# A minibinder against a ladderlectin-like protein

The target is a ladderlectin-like protein from Labridae, possibly a single domain of it: MTFSMHEGDTAMFAAAEEKAPAQGRFFFCPGDWVRYKSSCFLYVNTNYSWDIAEDHCAYLGAALASAHDMFDYSFLQSLALEAGGSTAWVGGFYFERWRWVDHSRFVEFNWDSYNPLYDNKCMYLQSTVGWANGSCDTKRPYICMRRTDTC

The starting design is a helical minibinder of 92 residues: DADEALAEFAAEIREILAEYASGDDDAMDDDEFHERLMRAAVRAALRLPPADYERIINRVASIFRRQGENSRVVRLSFNNLVEWALAEERRR

Structure prediction before any mutation:
């Protein structure tokens, strides 16, 4: 996780001239991936079922994205909107309770619509409103998330 | 009023930048830095008319761009957060 930074990079950031901020401070995600906090995110505009979308994120060294507060949700929503999408699969799924595929703690927030769990066990974002759940077989675009640490 | 909200916003940004630049990495990591800056922007926006939102987000987006974040996504995220926060206020 810790970056090795060139001295010039850190000095350009701070208004306080006596001390350069430590790292992490300059990194860029590869290719079309978009930085948010300490991670890189990719909106994939290909319609796959939730399971296949997760497989593709894994192939890319990533996982379907998780979110833990409105800041995270707003970023994901904005990523989808910038790409011209209206919905996207994320890593939330229901098995006995809602969970994230990356095993981070699930906190319930910002649900817009909540369909019966009988058939609607996968979670997606909506570019203009809150979360929704739907059939995992529905094909949608999706968002992959990968931490910037490498191994 | 608007002048007070903008002055408090500017002061809050300066404090966040100073703490981040202190070189004490254990005190504020990149995740906290991002969150505190965006939270300050949204808090200020809730006290201002929409005409002032550009002034707020231009300041914060320029900081994030220097860190490698996408300015268009940052601006959209700000707009979405402000809309969410305003909706929450109406629910109370």
């Amino acid at each position: 996780m810790t970056f090795s930074m060139h001295e010039g990079d850190t000095a350009m950031f701070a208004a306080a001239e006596e001390k350069a901020p430590a790292q992490g401070r300059f990194f860029f995600c590869p290719g079309d991936w978009v930085r948010y906090k300490s991670s890189c995110f990719l909106y994939v505009n290909t319609n796959y079922s939730w399971d296949i979308a997760e497989d593709h994120c894994a192939y890319l060294g990533a996982a379907l994205a998780s979110a833990h507060d409105m800041f995270d949700y707003s970023f994901l929503q904005s990523l989808a909107l910038e790409a011209g999408g209206s919905t996207a699969w994320v890593g939330g799924f229901y098995f006995e309770r809602w969970r994230w595929v990356d095993h981070s703690r699930f906190v319930e927030f910002n649900w817009d619509s909540y369909n019966p769990l009988y058939d609607n066990k996968c979670m997606y974002l909506q570019s203009t409103v809150g979360w929704a759940n739907g059939s995992c077989d529905t094909k949608r675009p999706y968002i992959c998330m990968r931490r910037t640490d490498t191994c | 009023d608007a002048d007070e909200a903008l002055a408090e916003f500017a002061a809050e940004i300066r404090e966040i930048l100073a703490e981040y630049a202190s070189g004490d990495d254990d005190a504020m990591d990149d995740d906290e830095f991002h969150e505190r800056l965006m939270r300050a922007a949204v808090r200020a926006a809730l006290r201002l008319p929409p005409a002032d939102y550009e002034r707020i987000i231009n300041r914060v987006a320029s900081i994030f761009r220097r860190q490698g974040e996408n300015s268009r996504v940052v601006r959209l995220s700000f707009n979405n957060l402000v809309e969410w926060a305003l909706a929450e206020e109406r629910r109370r």

The site has two adjoining parts. A target helix presents Met70, Phe71 and Phe75 beside the polar Ser74, Ser78 and Glu82, and mainly meets binder helix 4. A target strand and loop, from Arg35 to Ser38, meet binder helix 2 and the region around the end of helix 3. All structures and effects on binding described here are computed estimates, and none has been measured.

Mutations always refer to the binder. Each variant is built on the running best, initially the starting design, and compared with it.

## Around the edges of the site

D30Q/W84D replaces Asp30, which forms a salt bridge with target Arg35, and Trp84, which rests on target Met70. In silico, the variant's affinity falls far below that of the running best. No reliable bound arrangement emerges, so new contacts cannot be assigned. Losing a charge pair and offering a carboxylate to a methionine could both be costly, and the variant is dropped.

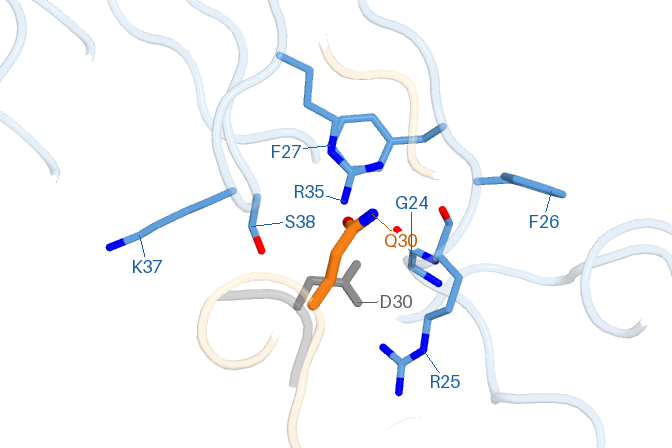
D30Q laid onto the earlier design's pose near target Arg25, Arg35 and Lys37, with the old side chain gray, the new one orange and target residues blue. Throughout, dashed lines are the polar contacts of just the one model drawn; the text counts only contacts that most of the models share.

L76N/W84V changes Leu76, which lies against target Ser78 and Glu82, together with Trp84 at target Met70. Predicted binding favors the running best by a wide margin. Again the binder cannot be placed with confidence. Both mutations remove nonpolar surface, and the repeated loss of Trp84 suggests that its broad ring matters, although neither variant isolates it.

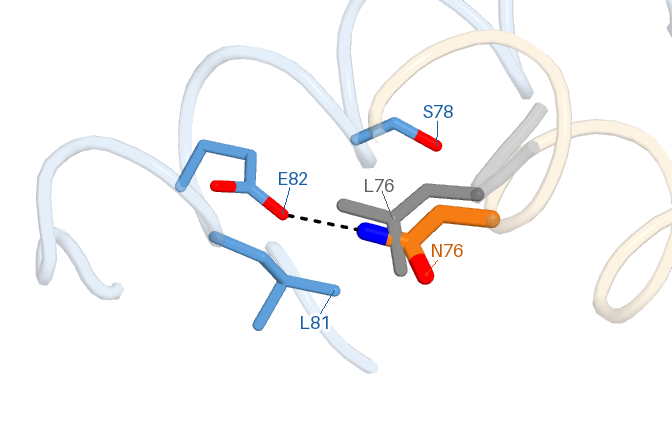
L76N beside target Ser78, Leu81 and Glu82.

H34M/N80Y alters His34, which sits against target Tyr36 and Lys37, and Asn80, which hydrogen-bonds to target Gln77 and Ser78. Computed affinity worsens greatly, and the pair is discarded. With no dependable pose, the cause is conjecture: tyrosine may be too large for a polar niche suited to a small amide, or methionine may fit less well than histidine.

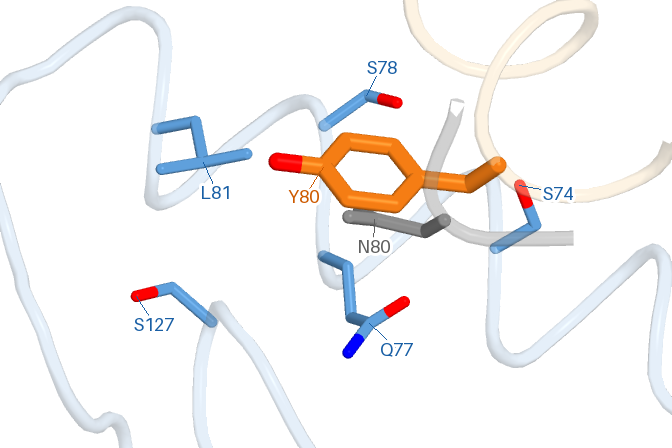
N80Y among target Ser74, Gln77, Ser78 and Leu81.

I63D/E69K changes Ile63 in helix 3, which has no steady target contact, and the loop residue Glu69, which leans on target Arg35. Placed in the running best, the pair shifts modelled binding very unfavorably and leaves the pose uncertain. Lysine may be repelled by the arginine, while aspartate, a poor helix former, may unsettle the binder's fold. The starting design stays.

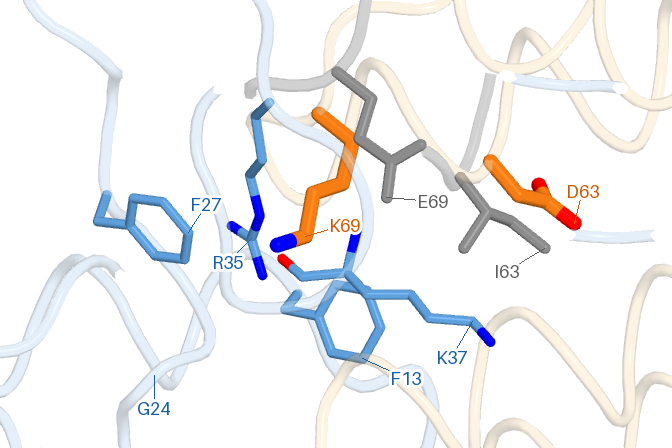
E69K and I63D laid onto the earlier design's pose, with target Phe27, Arg35 and Lys37.

## The helical face around target Phe75

V73I adds a carbon to Val73 in helix 4, which touches target Phe75, Ser78 and Glu82. We would expect this variant to bind more strongly than the running best. The pose shifts, and Ile73 keeps target Phe75 and Glu82 while exchanging Ser78 for Val34 and Leu79. The longer branch probably fills a hydrophobic patch between strand and helix that valine only partly reaches. V73I is carried forward.

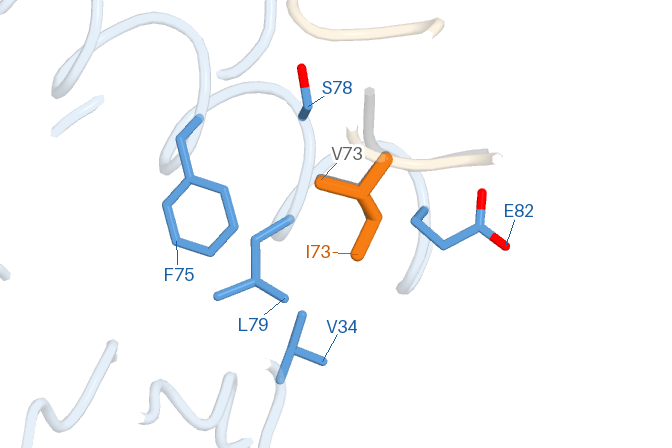
V73I with target Val34, Phe75, Ser78, Leu79 and Glu82.

## Helix 2 and its charged neighbours

D30E/E35N changes two acidic residues in helix 2. In the current pose, Asp30 forms salt bridges with target Arg25 and Arg35, while Glu35 pairs with target Lys37 but also lies near the like charge of target Asp69. The predicted outcome against the running best is a gain in binding.

Glu30 retains only the bridge to target Arg35. Asn35 hydrogen-bonds to target Lys37 and Asp69 and rests against Phe71. A neutral amide both donates and accepts hydrogen bonds, so it plausibly suits these oppositely charged neighbours better than an acid does, though the credit cannot be divided between the mutations. Elsewhere, binder Asp31 loses its hydrogen bond to the backbone of target Ser38, and binder Arg72 packs less closely with target Glu82. Both mutations join the running best.

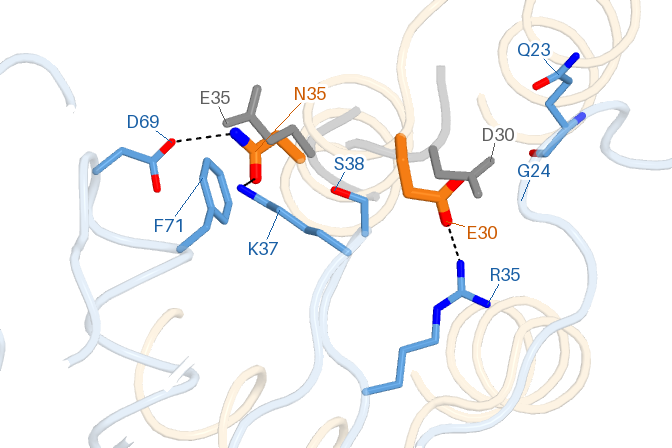
D30E/E35N with target Arg35, Lys37, Asp69 and Phe71.

N35Q lengthens the amide that now meets target Lys37, Asp69 and Phe71. In silico, affinity declines relative to the running best. Gln35 has the same partners, and binder Asp31 even regains its bond to the target Ser38 backbone, so the contacts do not explain the loss. The more flexible side chain may cost more to hold in place. Asn35 stays.

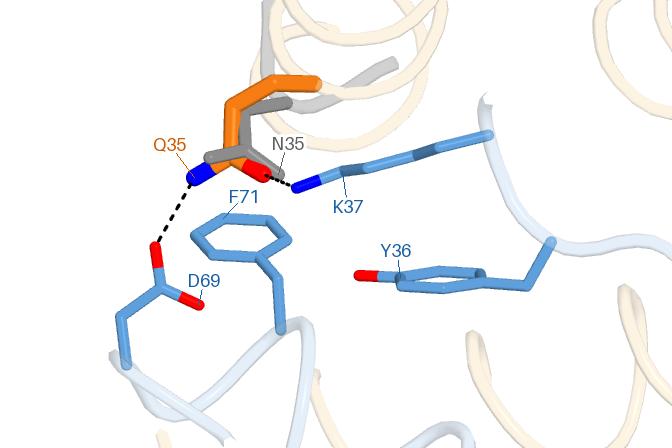
N35Q near target Tyr36, Lys37, Asp69 and Phe71.

## The flanks of the interface and the binder's tail

L76R puts a long, positive side chain in place of Leu76, which now touches only target Ser78. In predicted binding, variant and running best tie. Arg76 lies along target Ser78 and Leu81 and forms a salt bridge with Glu82. Binder Glu69 gains contact with target Tyr36, and a hydrogen bond from binder Ser77 moves from target Ser74 to Ser78. The new bridge may only repay the cost of stripping water from its charges. Leu76 is retained.

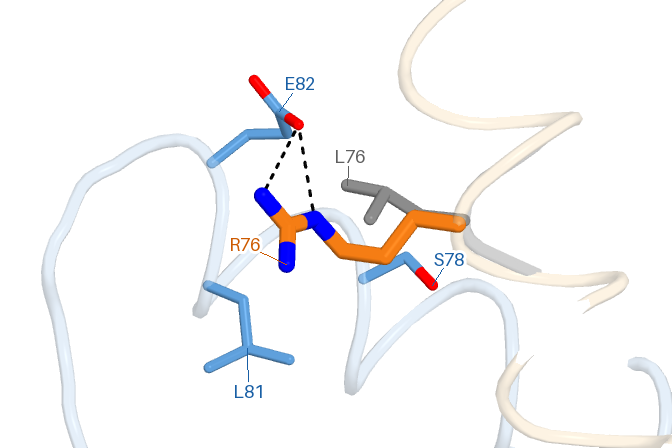
L76R alongside target Ser78, Leu81 and Glu82.

L17S/E69D shortens Leu17 in helix 1, which touches target Pro21, and Glu69, which lies against target Arg35 and hydrogen-bonds to the backbone of Lys37. Computed affinity is maintained. Ser17 has no steady partner, and the binder's new Asp69 trades the former contacts for a salt bridge with target Arg35. Either both changes matter little or they offset each other, and neither is adopted.

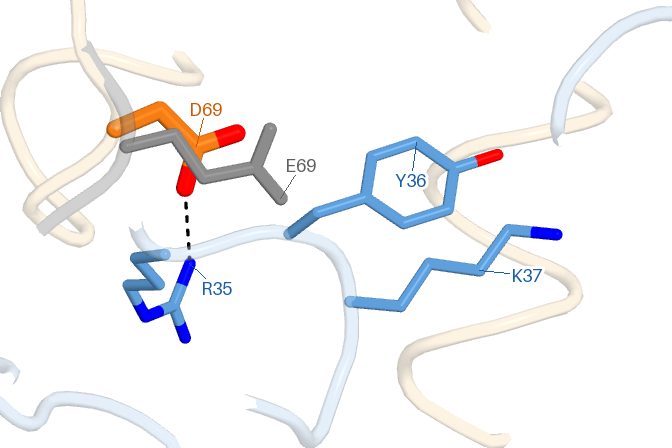
E69D beside target Arg35, Tyr36 and Lys37.

R92Q neutralizes the side chain of the binder's C-terminal residue, which has no persistent target contact. In the running best, it leaves modelled binding about where it was. The pose shifts, but Gln92 also finds no steady partner, which probably explains the indifference. Arg92 stays.

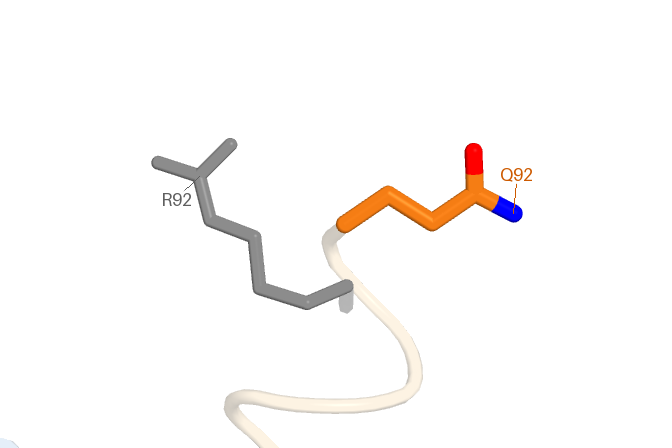
R92Q, with no target residue close enough to be drawn.

A21G removes the methyl group of Ala21 in helix 1, which only grazes target Ala22. We would expect binding on par with that of the running best. Gly21 has no lasting contact, suggesting that the light touch contributes little. The mutation is not kept.

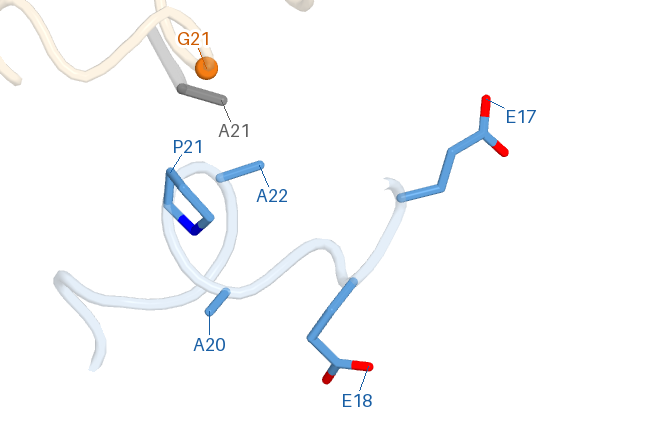
A21G near target Ala20, Pro21 and Ala22.

## The target strand and nearby loops

H34W/G68A enlarges His34, set against target Tyr36 and Lys37, and the loop residue Gly68, which brushes target Phe27, Phe28 and Arg35. The predicted binding outcome against the running best is a large loss.

The pose shifts, with Trp34 still on target Tyr36 and Lys37 and Ala68 against target Phe26 and Phe28. Binder Arg72 packs more closely with target Glu82, and binder Ser77 switches a hydrogen bond from target Ser74 to Ser78. These contacts offer no clear explanation. The bulky indole may displace helix 2, or the loop may need a backbone shape that favors glycine. Both mutations are dropped.

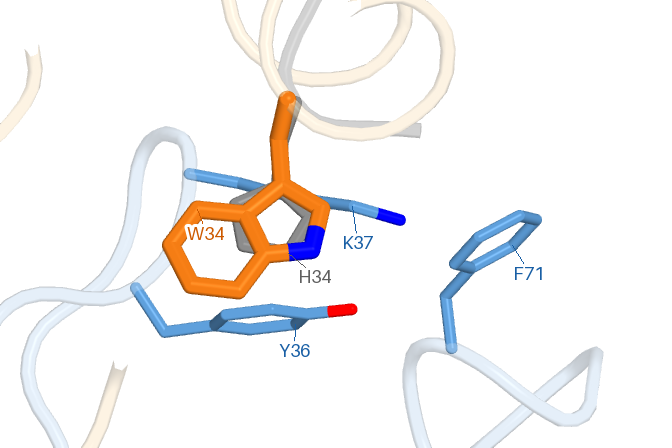
H34W with target Tyr36, Lys37 and Phe71.

Q67E puts a charge on Gln67 in helix 3, whose backbone hydrogen-bonds to target Arg35. In silico, affinity is level with the running best. Glu67 keeps that bond without forming a salt bridge, and binder Asp31 recovers its bond to the target Ser38 backbone. A main-chain contact presumably depends little on the side chain. Gln67 is retained.

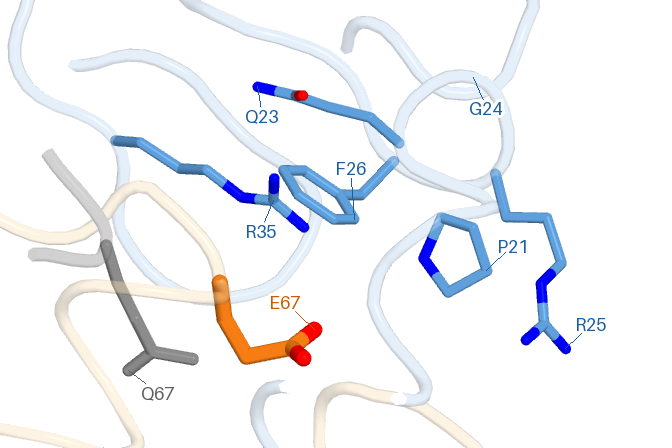
Q67E near target Arg25, Phe26 and Arg35.

L17A trims the leucine that rests on target Pro21. The comparison of predicted binding with the running best is a tie. Ala17 loses the contact, while binder Asp31 again bonds to the target Ser38 backbone. Together with the earlier serine variant, this suggests that the leucine's packing is dispensable. The running best is unchanged.

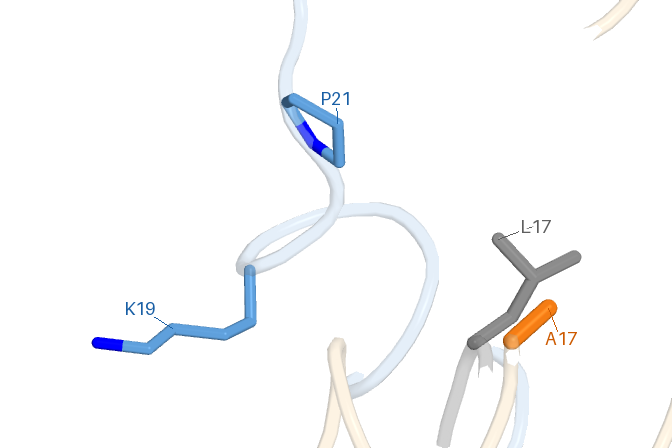
L17A near target Lys19 and Pro21.

D31E/R72Y changes Asp31 in helix 2, which lies against target Lys37, and Arg72 in helix 4, which forms a salt bridge with target Glu82. Computed affinity worsens. Glu31 gains a bridge to target Lys37 but approaches the target's Asp69 and Asp72, and binder Tyr72 has no steady partner. Binder Tyr20 gains a hydrogen bond to target Arg25, while binder Ile73 exchanges target Val34 for Ser78. Repulsion between acids, the lost arginine bridge and poorer hydrophobic packing may all contribute. The pair is not adopted.

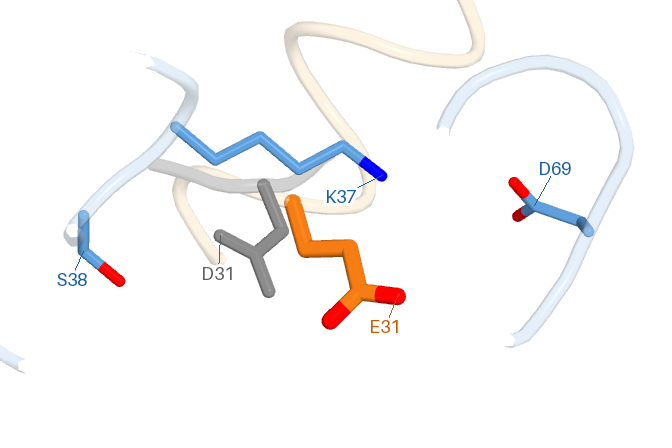
D31E with target Lys37, Ser38 and Asp69.

## The interface as a whole

The best design overall carries D30E/E35N/V73I and is predicted to bind far better than the start: DADEALAEFAAEIREILAEYASGDDDAMDEDEFHNRLMRAAVRAALRLPPADYERIINRVASIFRRQGENSRIVRLSFNNLVEWALAEERRR

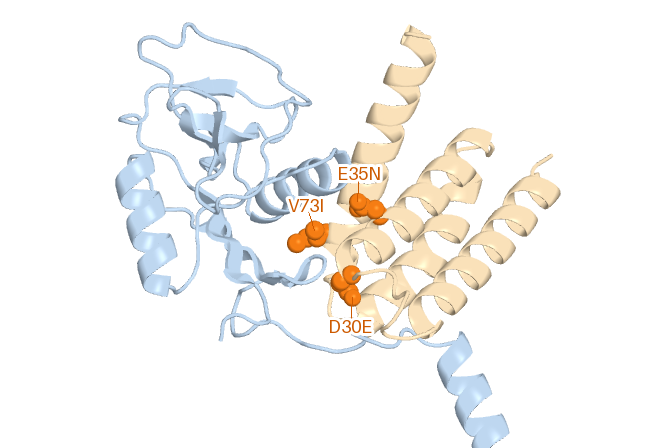
The final complex, with the target pale blue, the binder pale orange and the side chains of D30E/E35N/V73I as orange spheres.

The predictions favor a hydrophobic centre with a closely matched polar border. Isoleucine at binder position 73, reaching target Val34, Phe75 and Leu79, is the only gain traced to a single mutation. In the confidently modelled final complex, binder Met38, Arg39 and Leu81 cover target Phe71, and binder Ser77 bonds to target Ser74 and Ser78, although these positions are untested.

At the border, the predictions favor a short, neutral amide at binder position 35, between target Lys37 and Asp69. Paired mutations give more tentative support for keeping an acid at position 30 for target Arg35, arginine at 72 for target Glu82, asparagine at 80 for target Gln77 and Ser78, and tryptophan at 84 for target Met70. The same holds for binder Asp31, His34, Ile63, Gly68 and an acid at 69.

Binder positions 17, 21, 67 and 92 tolerate the substitutions tried, and 76 accepts arginine. The predictions argue against bringing acids close to target Asp69, lengthening the amide at 35, or assuming that an added salt bridge means stronger binding.